Scientist: The target is the PDDEXK-like domain-containing protein from Oceanospirillales, a putative exodeoxyribonuclease 8: MKSGIYDQLPEQEYHAGEGLSASTLVEMGRSPAHCKARLDGLREKRTRALEIGQALHCAVLEPERFETDYILAPNPMDEQYADVVPVADTHLKAHCKKLGISGYSKLKKDDLKAAILEADPQTRFWDQVAEKAVAGRTILSENDMDLCHGVMGSVSRHQKASSAFSSGVAERSIYWEDPDTGILCRGRMDYYREDLGIVFDLKSCVDARYHRFQSDIMKYHYHMKASWYLKGCRAVGLPANGFAWLAIEKEEPYAIGLYMASDDMLELGRVDMDCLLKEFAECQASGIWPAYPQEFSTIELPDWAKKDLHDSFA

The starting minibinder is: DDDDMTPEEFQKEFKKDAAKHLIKLMLRQFKKRNGLSDDDDDEEDLKDYKETVKSFIKNYFGI

Computed backbone of the complex, before any changes:
């Protein structure tokens, strides 16, 4: 990929593509060996949980696309399907008997369906009805659809969050060459408001309270990702004035915390990522990707536990 | 007739048939989204996905 802005890059192609991502570079902070392992073939596991996360993301950031791409699982007990014929052989044969069709006991499934259609051309079979109703969309459970709608409702009722996603671009990919190292870098922004110069990142969570989310930022290095995206925006000529998280709880009342990254938070993220990128470039040039120190280290109590130990002797 | 299903037994069998076909549809969609061929039945993520969606669909239909 060349340096630039990509608005029509499919998510799967972005993740399979080249370029150094924030999540990969952050692994340098654990060790170069861990970063190298991620580069060499660690891919995100393709799970139902990931699929639900993508649905939630789409619902909040691109509600029109959500309505196009997702559907509640068809329920065969719904009254609209009351006359639909199940396609197990026993059900098809029972329907043949109901219609007065003879000679059906030895017929295979396709022949059973054909005989039924000859006698009653208006017959609807479940496999066809289900496929037509779904029409290539991603199937969601009732619980998952309720989650998506609950989160969408919470965002729409929130005075500030409701306007956050009204005039920007969802899922914008950017690629840039780092001027100091020549490394091709990439990022995919959840939402970008060019009019404000603000990148927005959606975080679904158990607990969106200020101090809990503050702890999560430090634990998961969200501030480093934030600084990486702003660096990328500047490199491709986009306004880079700030970074915001929309933290949303996944249970009723789907409470929202809106958090702007402070200047100090972005500066720490920038300093850390610049340091890691330099180390990455050195490892790439040398071909040497060390893990942890190869010497024994005496492992000590943390300071808070040392205090507890001293207090226990008092 | 002599082997007629009760209404409850008929509904249970219909739910099983319906679940089977929705699961097949979800697996086909997974393969398409992830560039897997129709012959990639042994792919590790697909196997895990299949068990997850079987559980979800059976629970949704109460079977």
């Amino acid at each position: 990929m060349k340096s630039g802005i990509y608005d029509q890059l499919p998510e799967q192609e972005y993740h399979a593509g080249e370029g150094l991502s924030a999540s990969t570079l952050v692994e340098m902070g654990r060790s170069p060996a861990h970063c190298k392992a991620r580069l060499d073939g660690l891919r995100e596991k393709r799970t139902r949980a990931l699929e639900i996360g993508q649905a939630l993301h789409c619902a909040v950031l691109e509600p029109e696309r959500f309505e196009t791409d997702y559907i509640l699982a068809p329920n065969p007990m719904d009254e609209q399907y009351a006359d639909v014929v199940p396609v197990a052989d026993t059900h098809l044969k029972a329907h043949c008997k109901k219609l007065g069709i003879s000679g059906y006991s030895k017929l295979k499934k396709d022949d059973l369906k054909a005989a039924i259609l000859e006698a009653d051309p208006q017959t609807r079979f479940w496999d066809q009805v289900a496929e037509k109703a779904v029409a290539g969309r991603t199937i969601l459970s009732e619980n998952d659809m309720d989650l998506c709608h609950g989160v969408m409702g919470s965002v729409s009722r929130h005075q500030k969050a409701s306007s956050a996603f009204s005039s920007g671009v969802a899922e914008r990919s950017i690629y840039w060459e780092d001027p100091d190292t020549g490394i091709l870098c990439r990022g995919r922004m959840d939402y970008y408001r060019e009019d404000l110069g603000i990148v927005f990142d959606l975080k679904s969570c158990v607990d969106a309270r200020y101090h809990r989310f503050q702890s999560d930022i430090m634990k998961y290095h969200y501030h480093m990702k934030a600084s990486w995206y702003l660096k990328g925006c500047r490199a491709v000529g986009l306004p880079a004035n700030g970074f915001a998280w929309l933290a949303i709880e996944k249970e009723e009342p789907y409470a929202i915390g809106l958090y702007m990254a402070s200047d100090d938070m972005l500066e720490l993220g920038r300093v850390d990522m610049d340091c890691l990128l330099k180390e990455f470039a050195e490892c790439q040039a040398s071909g040497i990707w060390p893990a942890y120190p190869q010497e024994f280290s005496t492992i000590e109590l943390p300071d808070w536990a040392k205090k507890d130990l001293h207090d226990s002797f008092a | 007739d002599d082997d007629d299903m009760t209404p409850e037994e008929f509904q249970k069998e219909f739910k099983k048939d319906a679940a089977k076909h929705l699961i097949k549809l979800m697996l086909r969609q997974f393969k398409k989204r992830n560039g897997l061929s129709d012959d990639d039945d042994d792919e590790e993520d697909l196997k895990d996905y299949k068990e997850t969606v079987k559980s979800f669909i059976k629970n949704y239909f109460g079977i």

Where does it sit?

Colleague: Its first helix runs along target Pro76, Met77, Pro86 and Trp126 toward Ile139. Its second meets target Arg48, Glu51, Ala73 and Ser141. All structures and outcomes here are computed, not measured.

Scientist: Binder Phe10 rests on target Pro86 and His91. Is Phe10Leu predicted to strengthen or weaken binding?

Colleague: Neither; predicted binding stays about the same. Leucine makes no lasting contact, which suggests the ring contributes little. The starting design remains the baseline.

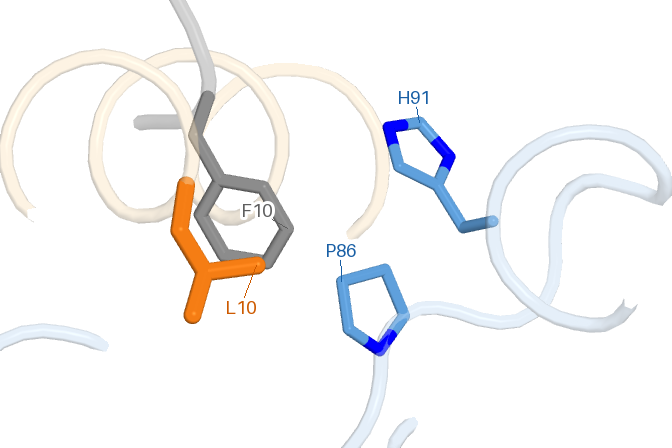
Phe10Leu near target Pro86 and His91, with the old side chain gray, the new one orange and target residues blue. Here and below, any dashes link polar atoms that lie close in one sampled model; the discussion ignores those that don't recur across predictions.

Scientist: Binder Tyr60 lies against target Ala73 and hydrogen-bonds to its backbone. In the model, does Tyr60Gln tighten or loosen the complex?

Colleague: It tightens the modelled complex and becomes the baseline. Glutamine instead lies against target Glu142 and bonds to its backbone. A slimmer, flexible amide may suit this polar spot better.

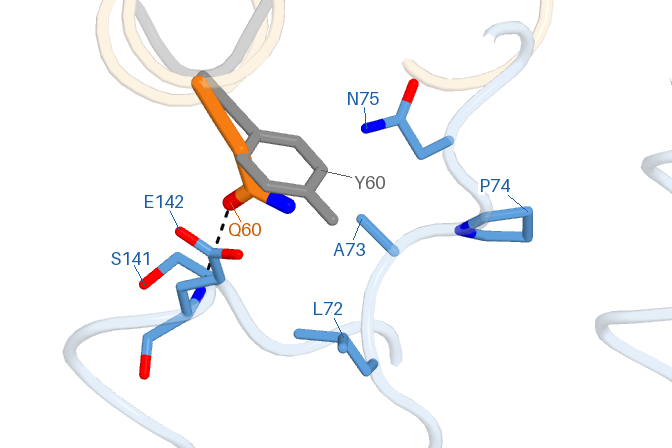
Tyr60Gln with target Ala73, Ser141 and Glu142.

Scientist: Binder Phe56 touches target Arg48 and Ser141. Is predicted binding lost with Phe56Met?

Colleague: No, it's predicted to improve, and the change is kept. Methionine has the same partners, while binder Val53 now reaches target Arg48, Gln60 reaches Ser141, and Glu13 reaches His91. Perhaps the flexible chain lets the helix settle more snugly.

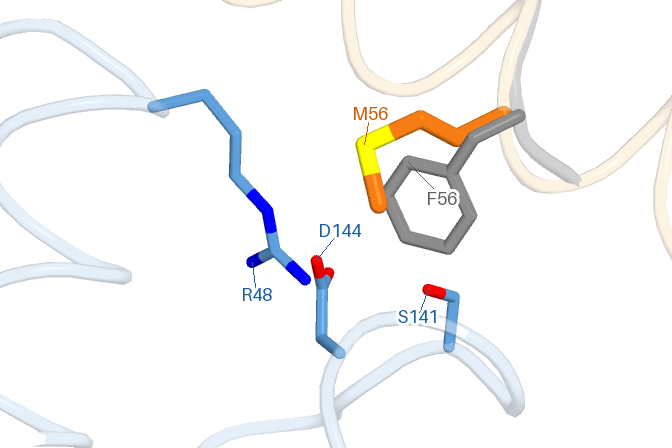
Phe56Met with target Arg48, Ser141 and Asp144.

Scientist: Asp2, in the binder's opening loop, has no stable partner. With Asp2Leu, would predicted binding get stronger?

Colleague: No, it would be expected to stay about the same, so the baseline stands. Leucine meets target Thr90, His91 and Ala94, but a probably mobile tail may gain little from settling there.

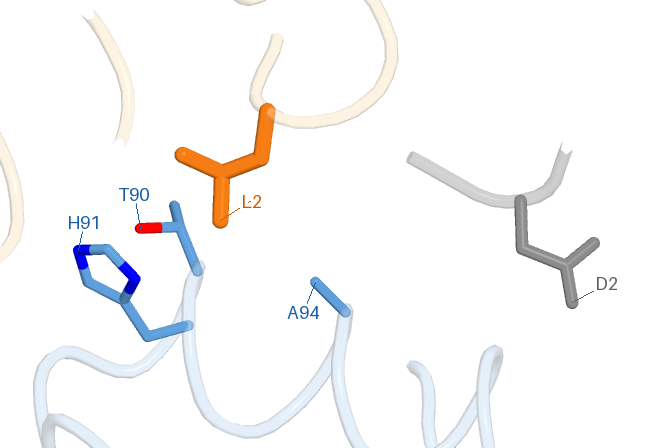
Asp2Leu near target Thr90, His91 and Ala94, with the old binder laid onto the new pose.

Scientist: Binder Arg33 forms a salt bridge with target Glu51. Is Arg33Asp predicted to strengthen or weaken binding?

Colleague: Neither; the prediction holds about level, and arginine stays. Aspartate puts a negative charge near Glu51, and its backbone bonds to target Gln12. Binder Gln29 loses its bond to the target's Arg137 backbone. The contacts don't explain why this costs so little.

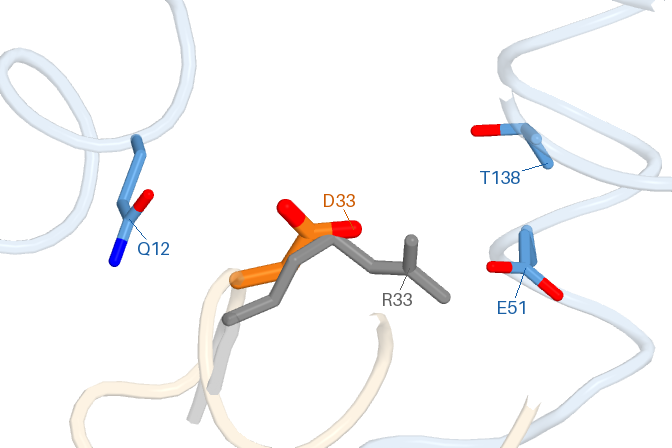
Arg33Asp with target Gln12, Glu51 and Thr138.

Scientist: Take Glu13Ala, Phe14Trp, His21Thr and Arg33Asp together. Glu13 touches target His91; Phe14 covers Pro76, Met77, Val84, Pro86 and Trp126; His21 meets Val87, Trp126 and Asp127; Arg33 pairs with Glu51. Does the modelled complex tighten or loosen?

Colleague: Neither; it's essentially unchanged, and none is kept. Alanine only grazes the target, tryptophan trades target Val84 for His91, threonine gives up Val87, and aspartate again faces Glu51. Gains and losses could be cancelling.

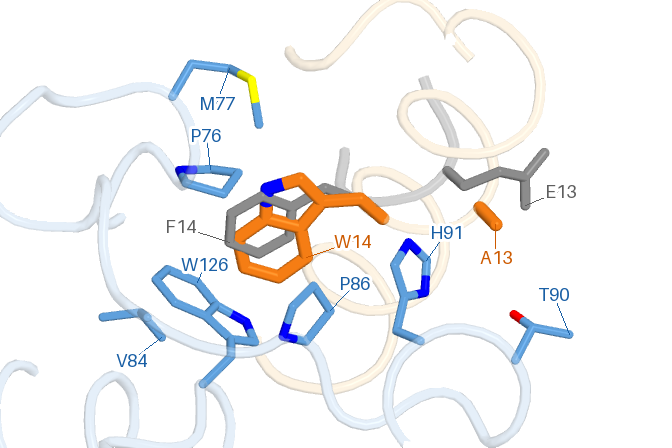
Phe14Trp and Glu13Ala with target Pro76, Met77, Pro86, His91 and Trp126.

Scientist: Back to binder Phe10, on target Pro86 and His91. Is predicted binding lost with Phe10Thr?

Colleague: No, it's preserved in the model, and the baseline stands. Threonine just brushes His91. Binder Glu13 loses target His91 and Phe14 loses Trp126, while Asp17 gains Ala88. As with leucine, the ring seems dispensable.

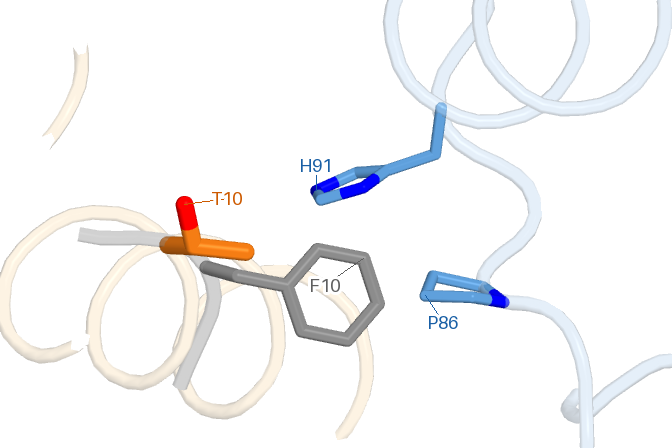
Phe10Thr near target Pro86 and His91.

Scientist: Binder Glu13 leans on target His91. If the binder carried Glu13Lys, would predicted binding get stronger?

Colleague: No, it would stay about level in the model, so glutamate remains. Lysine touches His91 and hydrogen-bonds to target Thr90, and binder Phe10's backbone bonds to His91. These bonds may merely replace bonds to water.

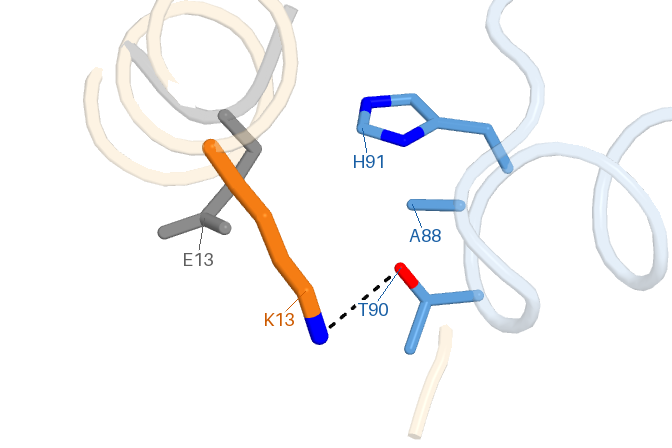
Glu13Lys with target Ala88, Thr90 and His91.

Scientist: Binder His21 sits against target Val87, Trp126 and Asp127. Is His21Arg predicted to strengthen or weaken binding?

Colleague: Neither; predicted binding is similar, and histidine stays. Arginine keeps all three partners but comes near target Lys109, whose positive charge might offset any attraction to Asp127.

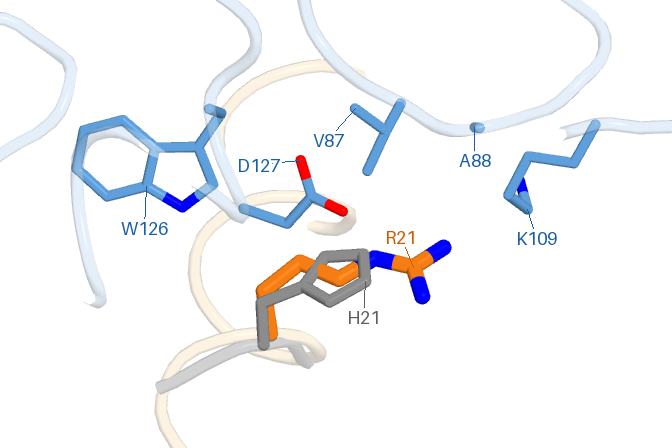
His21Arg with target Val87, Lys109, Trp126 and Asp127.

Scientist: Now Glu43Asn, Asp45Glu, Gln60Arg and Phe61His. Binder Glu43 and Asp45 form salt bridges with target Arg46, and Asp45 also bonds to its backbone. Gln60 holds target Ser141 and Glu142, and Phe61 rests on Pro76. Does the modelled complex tighten or loosen?

Colleague: It loosens greatly in the model, and the variant is dropped. The binder can't be placed reliably, so there are no new contacts to read. Disturbing both ends of the second helix may be too much, but no single change can be blamed.

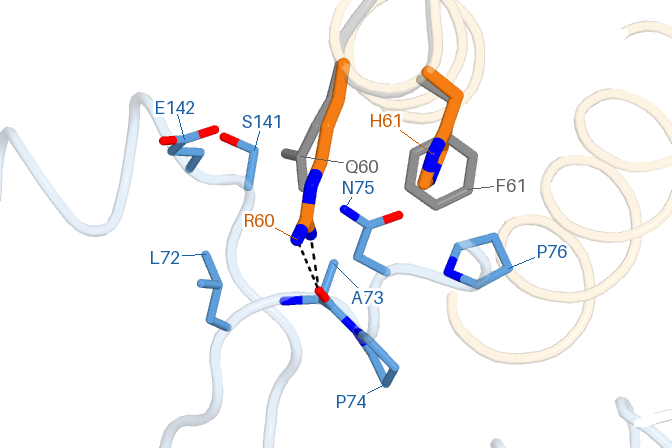
Gln60Arg and Phe61His with target Ala73, Pro76, Ser141 and Glu142.

Scientist: Consider Glu13Ser, Leu25Ile, Phe30Tyr and Ile57Phe. Glu13 touches target His91; Leu25 meets Ala130, Glu131 and Val134; Phe30 lies on Arg46; Ile57 grazes Ala73. Is predicted binding lost?

Colleague: No, it's predicted to improve, and all four enter the baseline. Serine hydrogen-bonds to target His91, isoleucine adds Ile139, tyrosine bonds to the Arg46 backbone, and phenylalanine rests on Ala73. Binder Asn34 gains a bond to target Arg46, while Asp45 loses its bond to that backbone. Binder His21 leaves target Val87 and Trp126 and bonds to Glu131. Fuller packing and new hydrogen bonds plausibly help, but the credit belongs to the set.

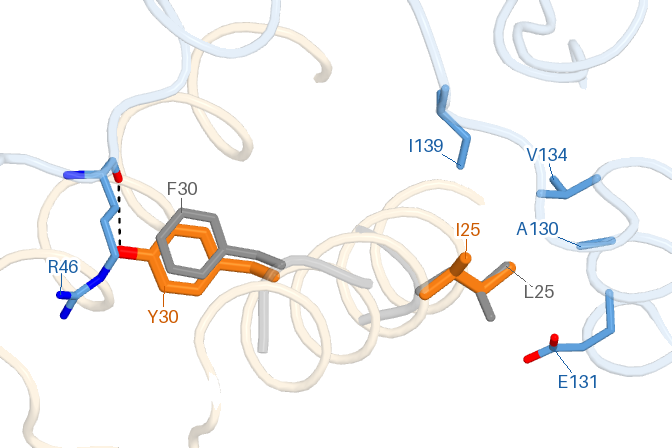
Leu25Ile and Phe30Tyr with target Arg46, Ala130, Glu131, Val134 and Ile139.

Scientist: Binder His21 touches target Asp127 and bonds to Glu131. Binder Arg28 and Arg33 pair with target Glu131 and Glu51, Arg33's backbone bonds to Gln12, and binder Asp45 skims target Lys45 and Arg46. With His21Tyr, Arg28Ala, Arg33Ala and Asp45Gly, would predicted binding get stronger?

Colleague: No, it would be expected to hold steady, and the baseline stands. Tyrosine keeps only Asp127, Ala28 loses contact, Ala33 touches target Arg46, and glycine brushes Lys45. Both salt bridges vanish, as does binder Asn34's bond to Arg46, suggesting these polar links add little overall.

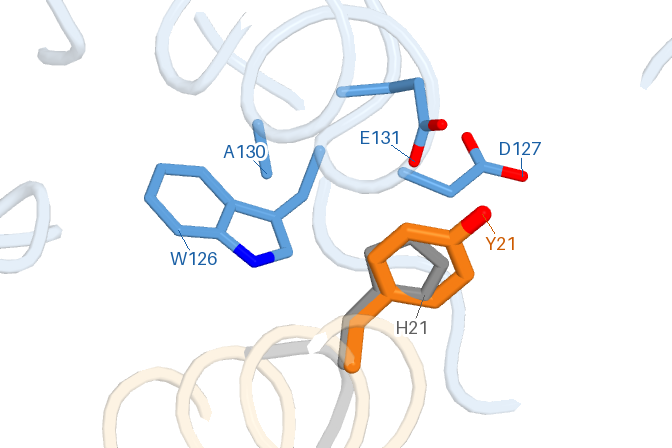
His21Tyr with target Trp126, Asp127, Ala130 and Glu131.

Scientist: What about Asp1Phe, Asp2Ser, Phe14His and Lys32Leu? Asp1 grazes target Lys97, Asp2 and Lys32 have no stable partners, and Phe14 covers the target patch from Pro76 to Trp126. Is predicted binding stronger or weaker?

Colleague: Neither; the prediction is about the same, and none is kept. Phe1 and Leu32 stay clear, and Ser2 skims target Ala94. His14 keeps target Met77 and Pro86, loses Pro76, Val84 and Trp126, and gains His91. New contacts from binder Met5 to target Thr90 and Phe10 to Ala94 may compensate.

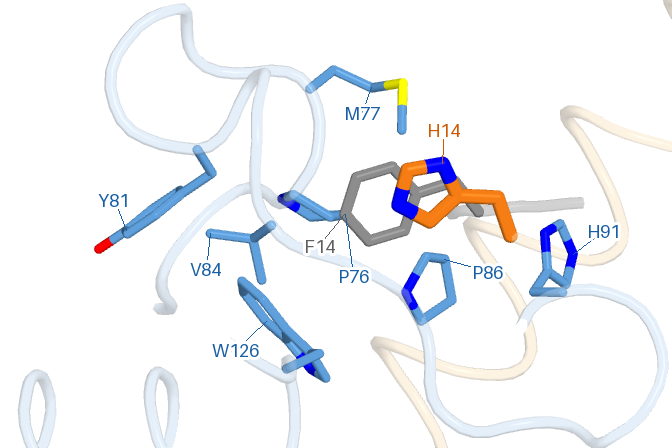
Phe14His with target Pro76, Met77, Pro86, His91 and Trp126.

Scientist: Binder Phe61 rests on target Asn75 and Pro76. Does Phe61Trp tighten or loosen the modelled complex?

Colleague: Neither; the modelled complex holds about as well, and phenylalanine stays. Tryptophan adds target Pro74, while binder Asn34 loses its bond to Arg46. The smaller ring probably covers enough already.

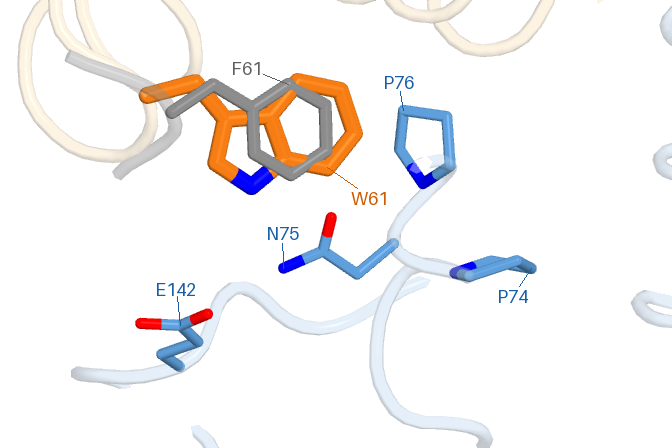
Phe61Trp with target Pro74, Asn75, Pro76 and Glu142.

Scientist: Which design is best overall?

Colleague: The one carrying Glu13Ser, Leu25Ile, Phe30Tyr, Phe56Met, Ile57Phe and Tyr60Gln. It's predicted to bind far better than the start, with a confidently modelled interface: DDDDMTPEEFQKSFKKDAAKHLIKIMLRQYKKRNGLSDDDDDEEDLKDYKETVKSMFKNQFGI

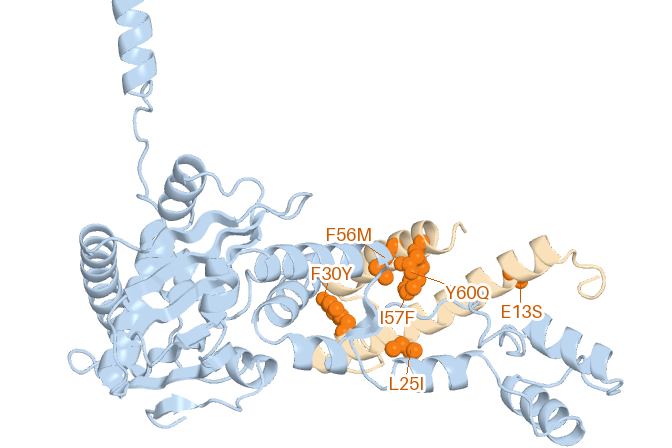
The final complex, with the target pale blue, the binder pale orange and side chains that differ from the start as orange spheres.

Scientist: So what does this target want?

Colleague: The predictions favor flexible side chains near target Ser141 and Glu142: binder Met56 for packing and Gln60 for a backbone hydrogen bond, each helpful as a single change. As a set, they also favor small, polar Ser13, branched Ile25 by target Val134 and Ile139, Tyr30 bonding to the Arg46 backbone, and aromatic Phe57 on Ala73.

Binder Phe14, Ala18, Leu22 and Phe61 cover the target's prolines and Trp126, while Asp17 bonds to the Val87 and Ala88 backbone and Tyr49 to Glu51. Of these, only positions 14 and 61 are varied, and both accept other rings in at least one variant. Binder positions 2, 10, 21 and 33 look tolerant, and extra tail contacts or bigger rings at 14 and 61 bring no predicted gain. Avoid combining Glu43Asn, Asp45Glu, Gln60Arg and Phe61His, which greatly weakens predicted binding.